# Tuning a nanobody against a SnoaL-like protein

The target, a SnoaL-like protein from Nocardiopsaceae: MNESALPAHRDPAEAARELFRRHTAALAARDLDRVVANYEEDAVIVRFDTVARGRAEIRAFFDRYLALDPEPRAAVAVNVTEDVVTYHVRLRLDGEPVDGFGTLVLRNGRFWRQTAAFVPAVIAGSGDSRRGPAH

The starting nanobody: QVQLVETGGGLVQAGGSLRLSCATSGFTLSRYSMGWYRQAPGKERELVASISRRGRTNYADSVKGRFTISRDNAKNTISLEMNSLKPDDTAVYYCNIMSRYDFGKENWGQGTQVTVSS

The predicted pose of the binder on its target:
Amino acid sequence: MNESALPAHRDPAEAARELFRRHTAALAARDLDRVVANYEEDAVIVRFDTVARGRAEIRAFFDRYLALDPEPRAAVAVNVTEDVVTYHVRLRLDGEPVDGFGTLVLRNGRFWRQTAAFVPAVIAGSGDSRRGPAH
Amino acid sequence: QVQLVETGGGLVQAGGSLRLSCATSGFTLSRYSMGWYRQAPGKERELVASISRRGRTNYADSVKGRFTISRDNAKNTISLEMNSLKPDDTAVYYCNIMSRYDFGKENWGQGTQVTVSS
């Protein structure tokens, strides 16, 4: 038994982490064939404003994403299990900073289900009175 | 209120050209990327061209080399020059703001009909 870590469990998670790295590299290269190949044929992406079912709709989603000229800034957090990746990334979309959050569920070495959202960077405020005195 | 008014559609023979125009109001055009979309009967609306705030353009493969998107921020106008038109280009054409976030308003205008005859 390894002394301080979850050694056997981390080995299955290495494949999940590597797939996520390949996925982000394919997006940076604007290689939609490789991006879509990371998804199962029956994969689903669920967002607050749309649902993409199957590889054809997923490709269309990423076409729209790339048209916003995404510029990666940071991978703030990436946590994985053997079959789940959750992430918080920062990027620019259409020249504006956004936070991206998502979860990917793997099946057969590919993405099977994904939730994701882009939100404006909003700092929970001090209750700034300039924002909100009711009139 | 955000308003988008598309004009310039019409009937044209295959191989012909049209220029569509989108008059915008109710927002600062220079702050947004813009897209031209089209919807043929029985099909979903699709993005055919986009132009970023800095002028970077992107095109769907089906129109690349034939369509040119442009913006004139001073006149609050987005244009789509369409050349070498094909019957498959027949659709209602719409302009809209390209949303950066999952939360956005539906701003669709009435669109402008483009019909390409053989």

The site includes the target's acidic Asp69, Glu71, Asp94 and Glu96, a helix carrying Ala67, and a hydrophobic patch around Val119. All three binder CDR loops meet target Asp94. Numbering is sequential along each chain. Every structure and binding effect here, however plausible, is computed rather than measured.

## 1. Positions 52 and 53

This mutant has threonine in place of Ser52, which has no steady contact, and serine in place of Arg53, which lies against target Asp94 and hydrogen-bonds to its backbone. Put simply, the pair is predicted to make the binder stick much more tightly, and the mutant becomes the running best.

Thr52 rests against target Asp94, while Ser53 bonds to it through both backbone and side chain. Small hydroxyl residues may fit this carboxylate well, though neither replacement is tested alone and CDR3 contacts also change.

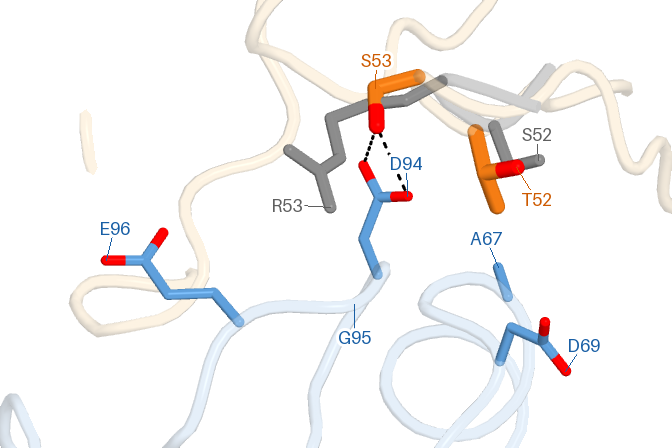
Threonine in place of Ser52 and serine in place of Arg53 (old gray, new orange), with target Asp69 and Asp94 (blue). Throughout, dashed lines are the polar contacts of just the one model drawn; the text goes by what most predictions agree on, which may be fewer bonds.

## 2. Positions 53 and 102

Arginine goes in place of Ser53, partner to target Asp94, and glycine in place of Asp102, which touches the like-charged target Asp49. Prediction places the pair far below the running best.

No reliable pose emerges. Losing the serine's bonds and loosening CDR3 could both contribute.

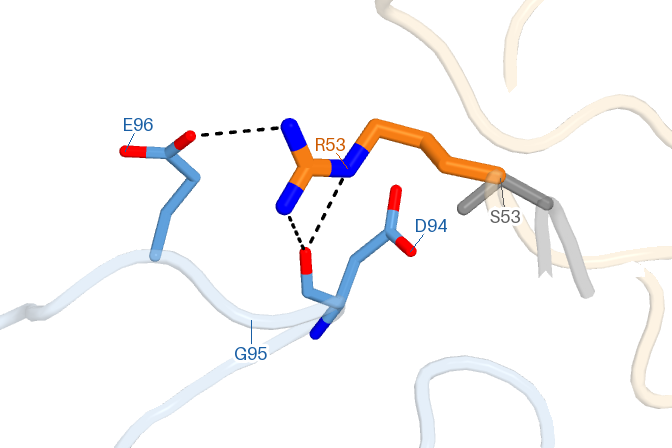
Arginine in place of Ser53, with target Asp94, Gly95 and Glu96.

## 3. Position 33

Alanine goes in place of Ser33, whose backbone and hydroxyl both bond to target Asp94. When it enters the running best, predicted binding improves, and the replacement is carried forward.

Only the backbone bond remains, so the contacts do not explain the gain. Perhaps the hydroxyl's bond does not repay the cost of shedding water.

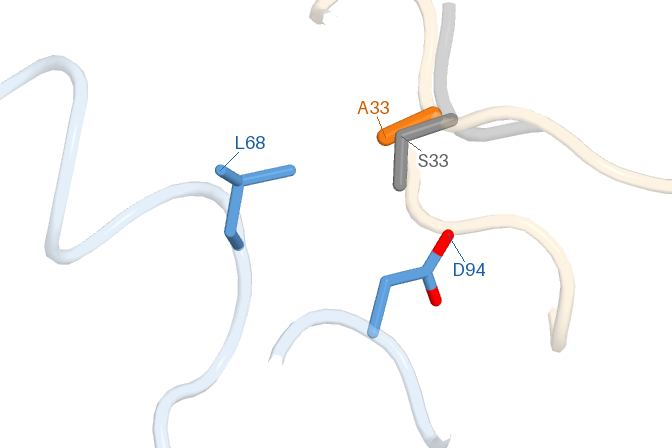
Alanine in place of Ser33, with target Leu68 and Asp94.

## 4. Position 53

Histidine goes in place of Ser53, which hydrogen-bonds to target Asp94. The prediction is that this probably impairs binding.

Histidine keeps those bonds and presses against the aspartate, while binder Met98 loses target Ala67. As with arginine, the side chain may be too bulky here.

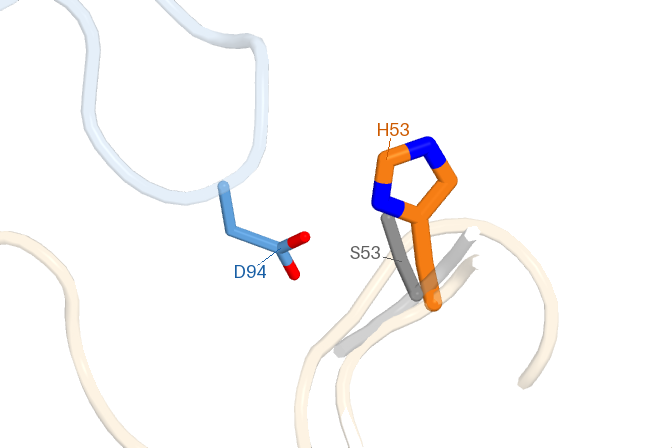
Histidine in place of Ser53, with target Asp94.

## 5. Positions 100 and 102

Histidine goes in place of Arg100, which touches target Leu93 and forms salt bridges with Asp94 and Glu96. Tyrosine goes in place of Asp102, beside target Asp49. Under these replacements, predicted affinity drops sharply.

The pose shifts: His100 meets target Leu93 and Phe118, while Tyr102 only grazes the hydrophobic patch. Mostly neutral histidine likely cannot replace the salt bridges, though either change could be responsible.

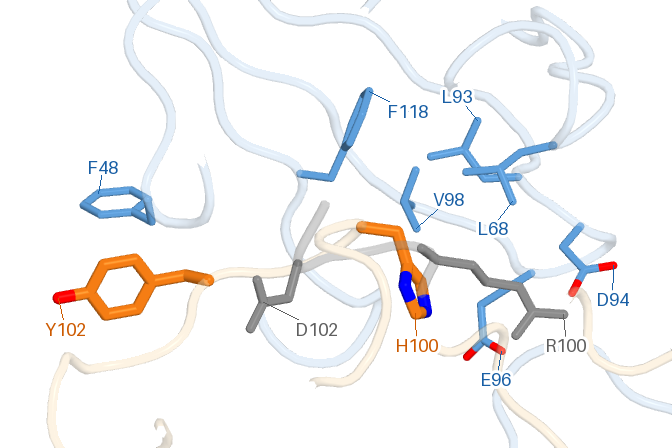
Histidine in place of Arg100 and tyrosine in place of Asp102, with target Phe48, Leu93 and Phe118.

## 6. Positions 53 and 100

This mutant has tyrosine in place of Ser53 and asparagine in place of Arg100, both partners of target Asp94. Put simply, it is expected to stick far less tightly.

Its placement is too uncertain to read contacts from. Crowding at 53 and lost charge at 100 are plausible causes.

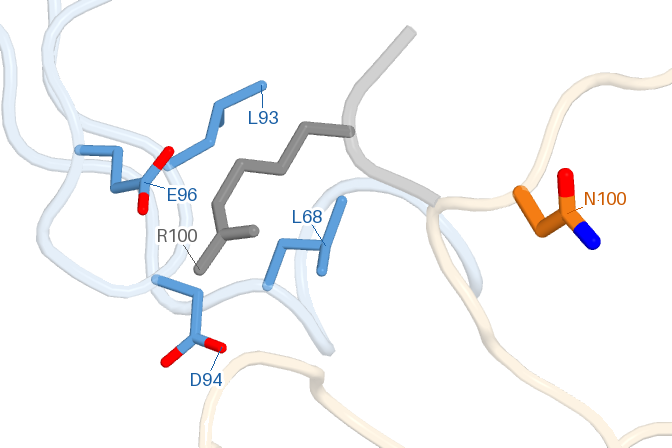
Asparagine in place of Arg100, overlaid on the earlier pose, with target Leu93, Asp94 and Glu96.

## 7. Positions 33 and 101

Serine goes in place of Ala33, whose backbone bonds to target Asp94. Valine goes in place of Tyr101, which covers target Val98, Phe118, Val119 and Pro120. The computed ranking puts this mutant below the running best.

Ser33 regains its hydroxyl bond, and Val101 loses target Val98. Undoing the helpful alanine may be enough to explain the decline.

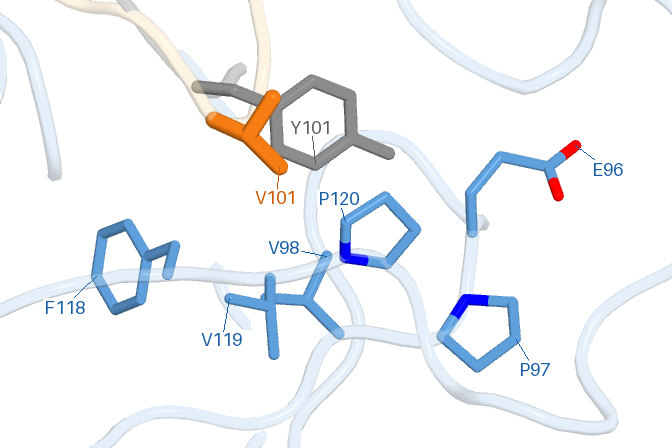
Valine in place of Tyr101, with target Val98, Phe118 and Pro120.

## 8. Positions 31 and 100

Isoleucine goes in place of Arg31, which only brushes target Asp94, and leucine in place of Arg100, which pairs with target Asp94 and Glu96. When both are introduced, modelled binding declines.

In a shifted pose, Ile31 reaches target Arg130 and Arg131, and Leu100 settles among target Phe61, Tyr65, Leu68 and Phe118. The new packing apparently does not make up for the lost salt bridges.

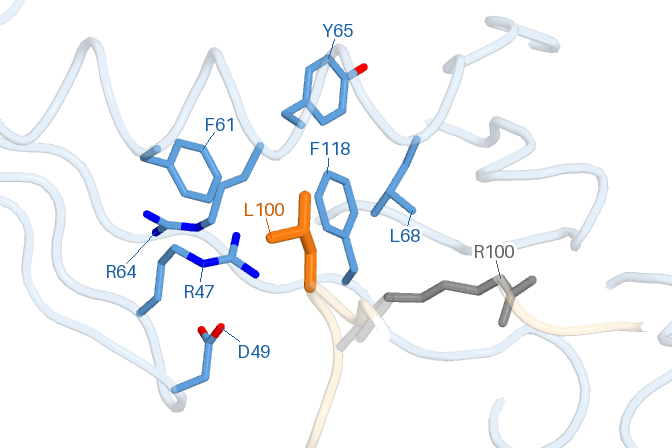
Leucine in place of Arg100, with target Phe61, Tyr65, Leu68 and Phe118.

## 9. Position 101

The sole replacement is valine in place of Tyr101, whose ring lies on the target's hydrophobic patch. It probably makes little difference to predicted binding, so the running best keeps tyrosine.

Valine loses target Val98 but retains Phe118, Val119 and Pro120. The ring seems dispensable, which points to Ser33 as the liability in mutant 7.

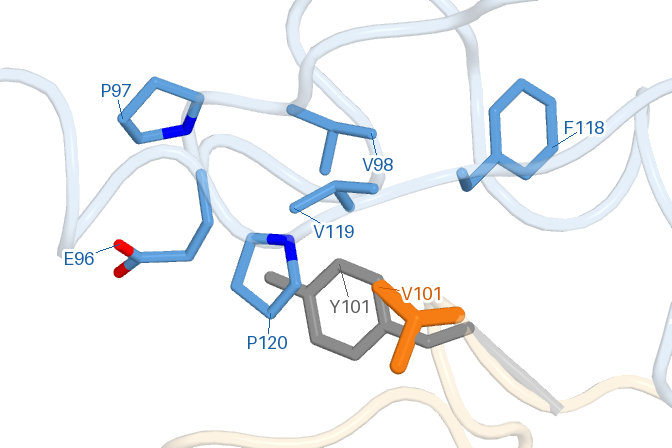
Valine in place of Tyr101, with target Val98, Val119 and Pro120.

## 10. Positions 98 and 100

Tyrosine goes in place of Met98, which touches target Arg64 and Ala67, and methionine in place of Arg100, partner to target Asp94 and Glu96. Under this pair, computed affinity falls steeply.

The binder shifts, with Tyr98 bonding to the backbone of target Arg64 and Met100 joining target Phe61 and Tyr65. Binder Arg54 also loses target Glu71, so broken charge pairs are a likely cause.

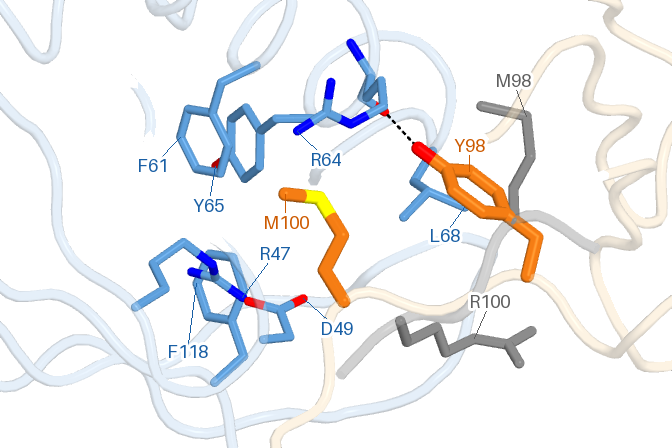
Tyrosine in place of Met98 and methionine in place of Arg100, with target Phe61, Arg64 and Tyr65.

## 11. Positions 100 and 101

Methionine in place of Arg100 now comes with asparagine in place of Tyr101. The old residues touch the target's Asp94 region and hydrophobic patch, respectively. Put simply, this binder is predicted to stick less tightly.

The pose moves, Met100 again lies by target Phe61 and Tyr65, and Asn101 keeps only target Pro120. Lost charge at 100 is again a likely contributor.

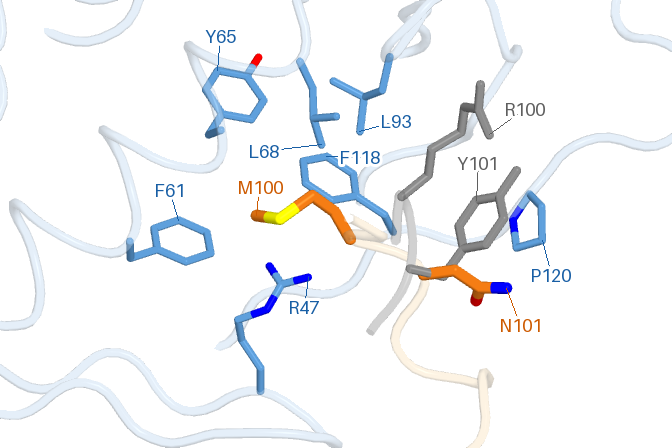
Methionine in place of Arg100 and asparagine in place of Tyr101, with target Phe61, Tyr65 and Pro120.

## 12. Positions 52 and 101

Asparagine goes in place of Thr52, now only skimming target Ala67, Asp69 and Asp94, and leucine in place of Tyr101 on the hydrophobic patch. Prediction places the pair below the running best.

Leu101 keeps the tyrosine's partners and Asn52 leans on target Asp94, so the contacts offer no clear explanation. Since 101 tolerates valine, asparagine is the likelier cause.

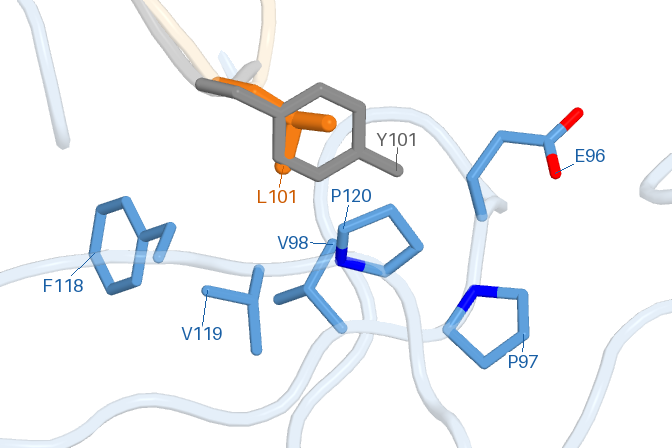
Leucine in place of Tyr101, with target Val98, Phe118 and Val119.

## 13. Positions 52 and 101

Leucine goes in place of Thr52, near the target's aspartates, and arginine in place of Tyr101, on its hydrophobic patch. When these enter the running best, predicted binding declines greatly.

Leu52 presses on target Leu68, Asp69 and Asp94, Arg101 loses target Val98 and Phe118, and the pose shifts. Both may be mismatched: a hydrocarbon among acids, and a charge on a nonpolar surface.

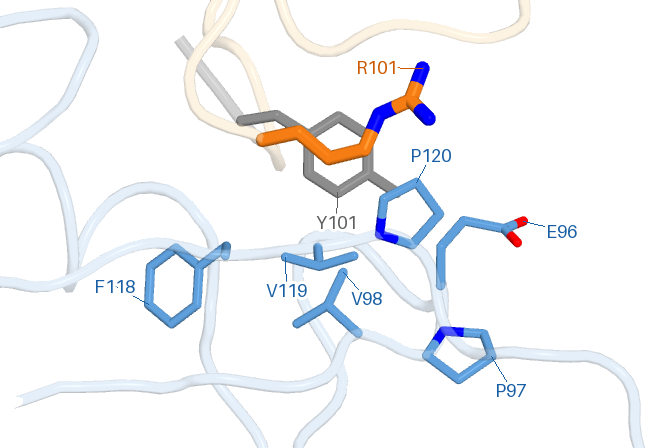
Arginine in place of Tyr101, with target Val98, Val119 and Pro120.

## 14. Positions 58 and 101

Arginine goes in place of Asn58, which scarcely reaches target Arg30, and serine in place of Tyr101 on the hydrophobic patch. Together they probably improve binding, according to the prediction, and this mutant becomes the running best.

Arg58 forms a salt bridge with target Asp63 and lies along Leu66 and Ala67 of that helix. Ser101 touches only target Pro120. Arginine's charged tip and long stem plausibly drive the gain, though no mutant isolates it.

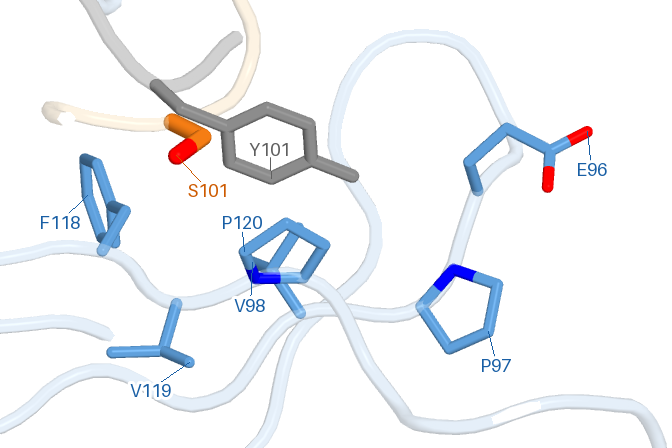
Serine in place of Tyr101, with target Val98, Phe118 and Pro120.

## 15. Positions 50 and 54

Arginine goes in place of Ser50, which grazes target Ala67, and threonine in place of Arg54, which pairs with target Glu71. Under these replacements, expected affinity goes far down.

No dependable pose is found. Arg50 may crowd the target's helix, and threonine cannot keep the salt bridge.

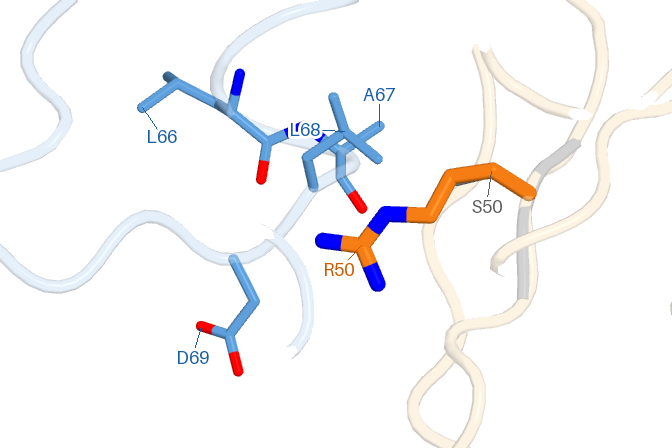
Arginine in place of Ser50, overlaid on the earlier pose, with target Leu66, Ala67 and Leu68.

## What this target wants

Mutant 14 is the overall best, predicted to bind far better than the start: QVQLVETGGGLVQAGGSLRLSCATSGFTLSRYAMGWYRQAPGKERELVASITSRGRTRYADSVKGRFTISRDNAKNTISLEMNSLKPDDTAVYYCNIMSRSDFGKENWGQGTQVTVSS

It carries the new residues Ala33, Thr52, Ser53, Arg58 and Ser101.

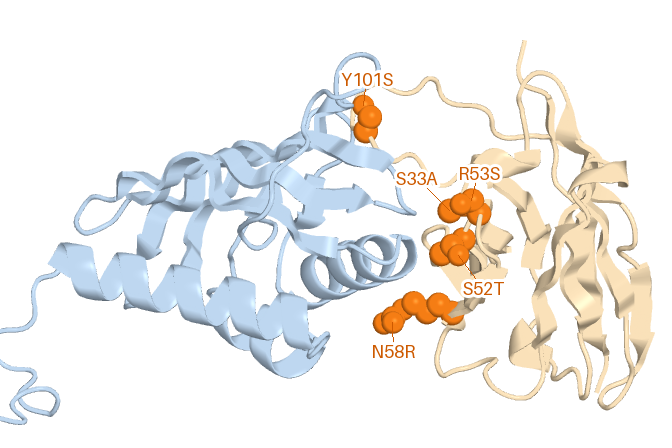
The final complex, with the target pale blue, the binder pale orange and changed side chains as orange spheres.

The predictions favor small binder residues around target Asp94: alanine at 33, threonine at 52 and serine at 53. They also favor arginines facing the target's acids, with binder position 54 at Glu71, 56 at Asp69, 58 at Asp63 and 100 at Asp94. Binder Met98, Asp102 and Phe103 complete the interface, while 101 can be small.

They argue against bulk at 50, 52 and 53, serine at 33, and loss of Arg100, even in exchange for hydrophobic packing. Most of that evidence comes from paired replacements, so it is firmest at 33 and 53, which are also tested alone.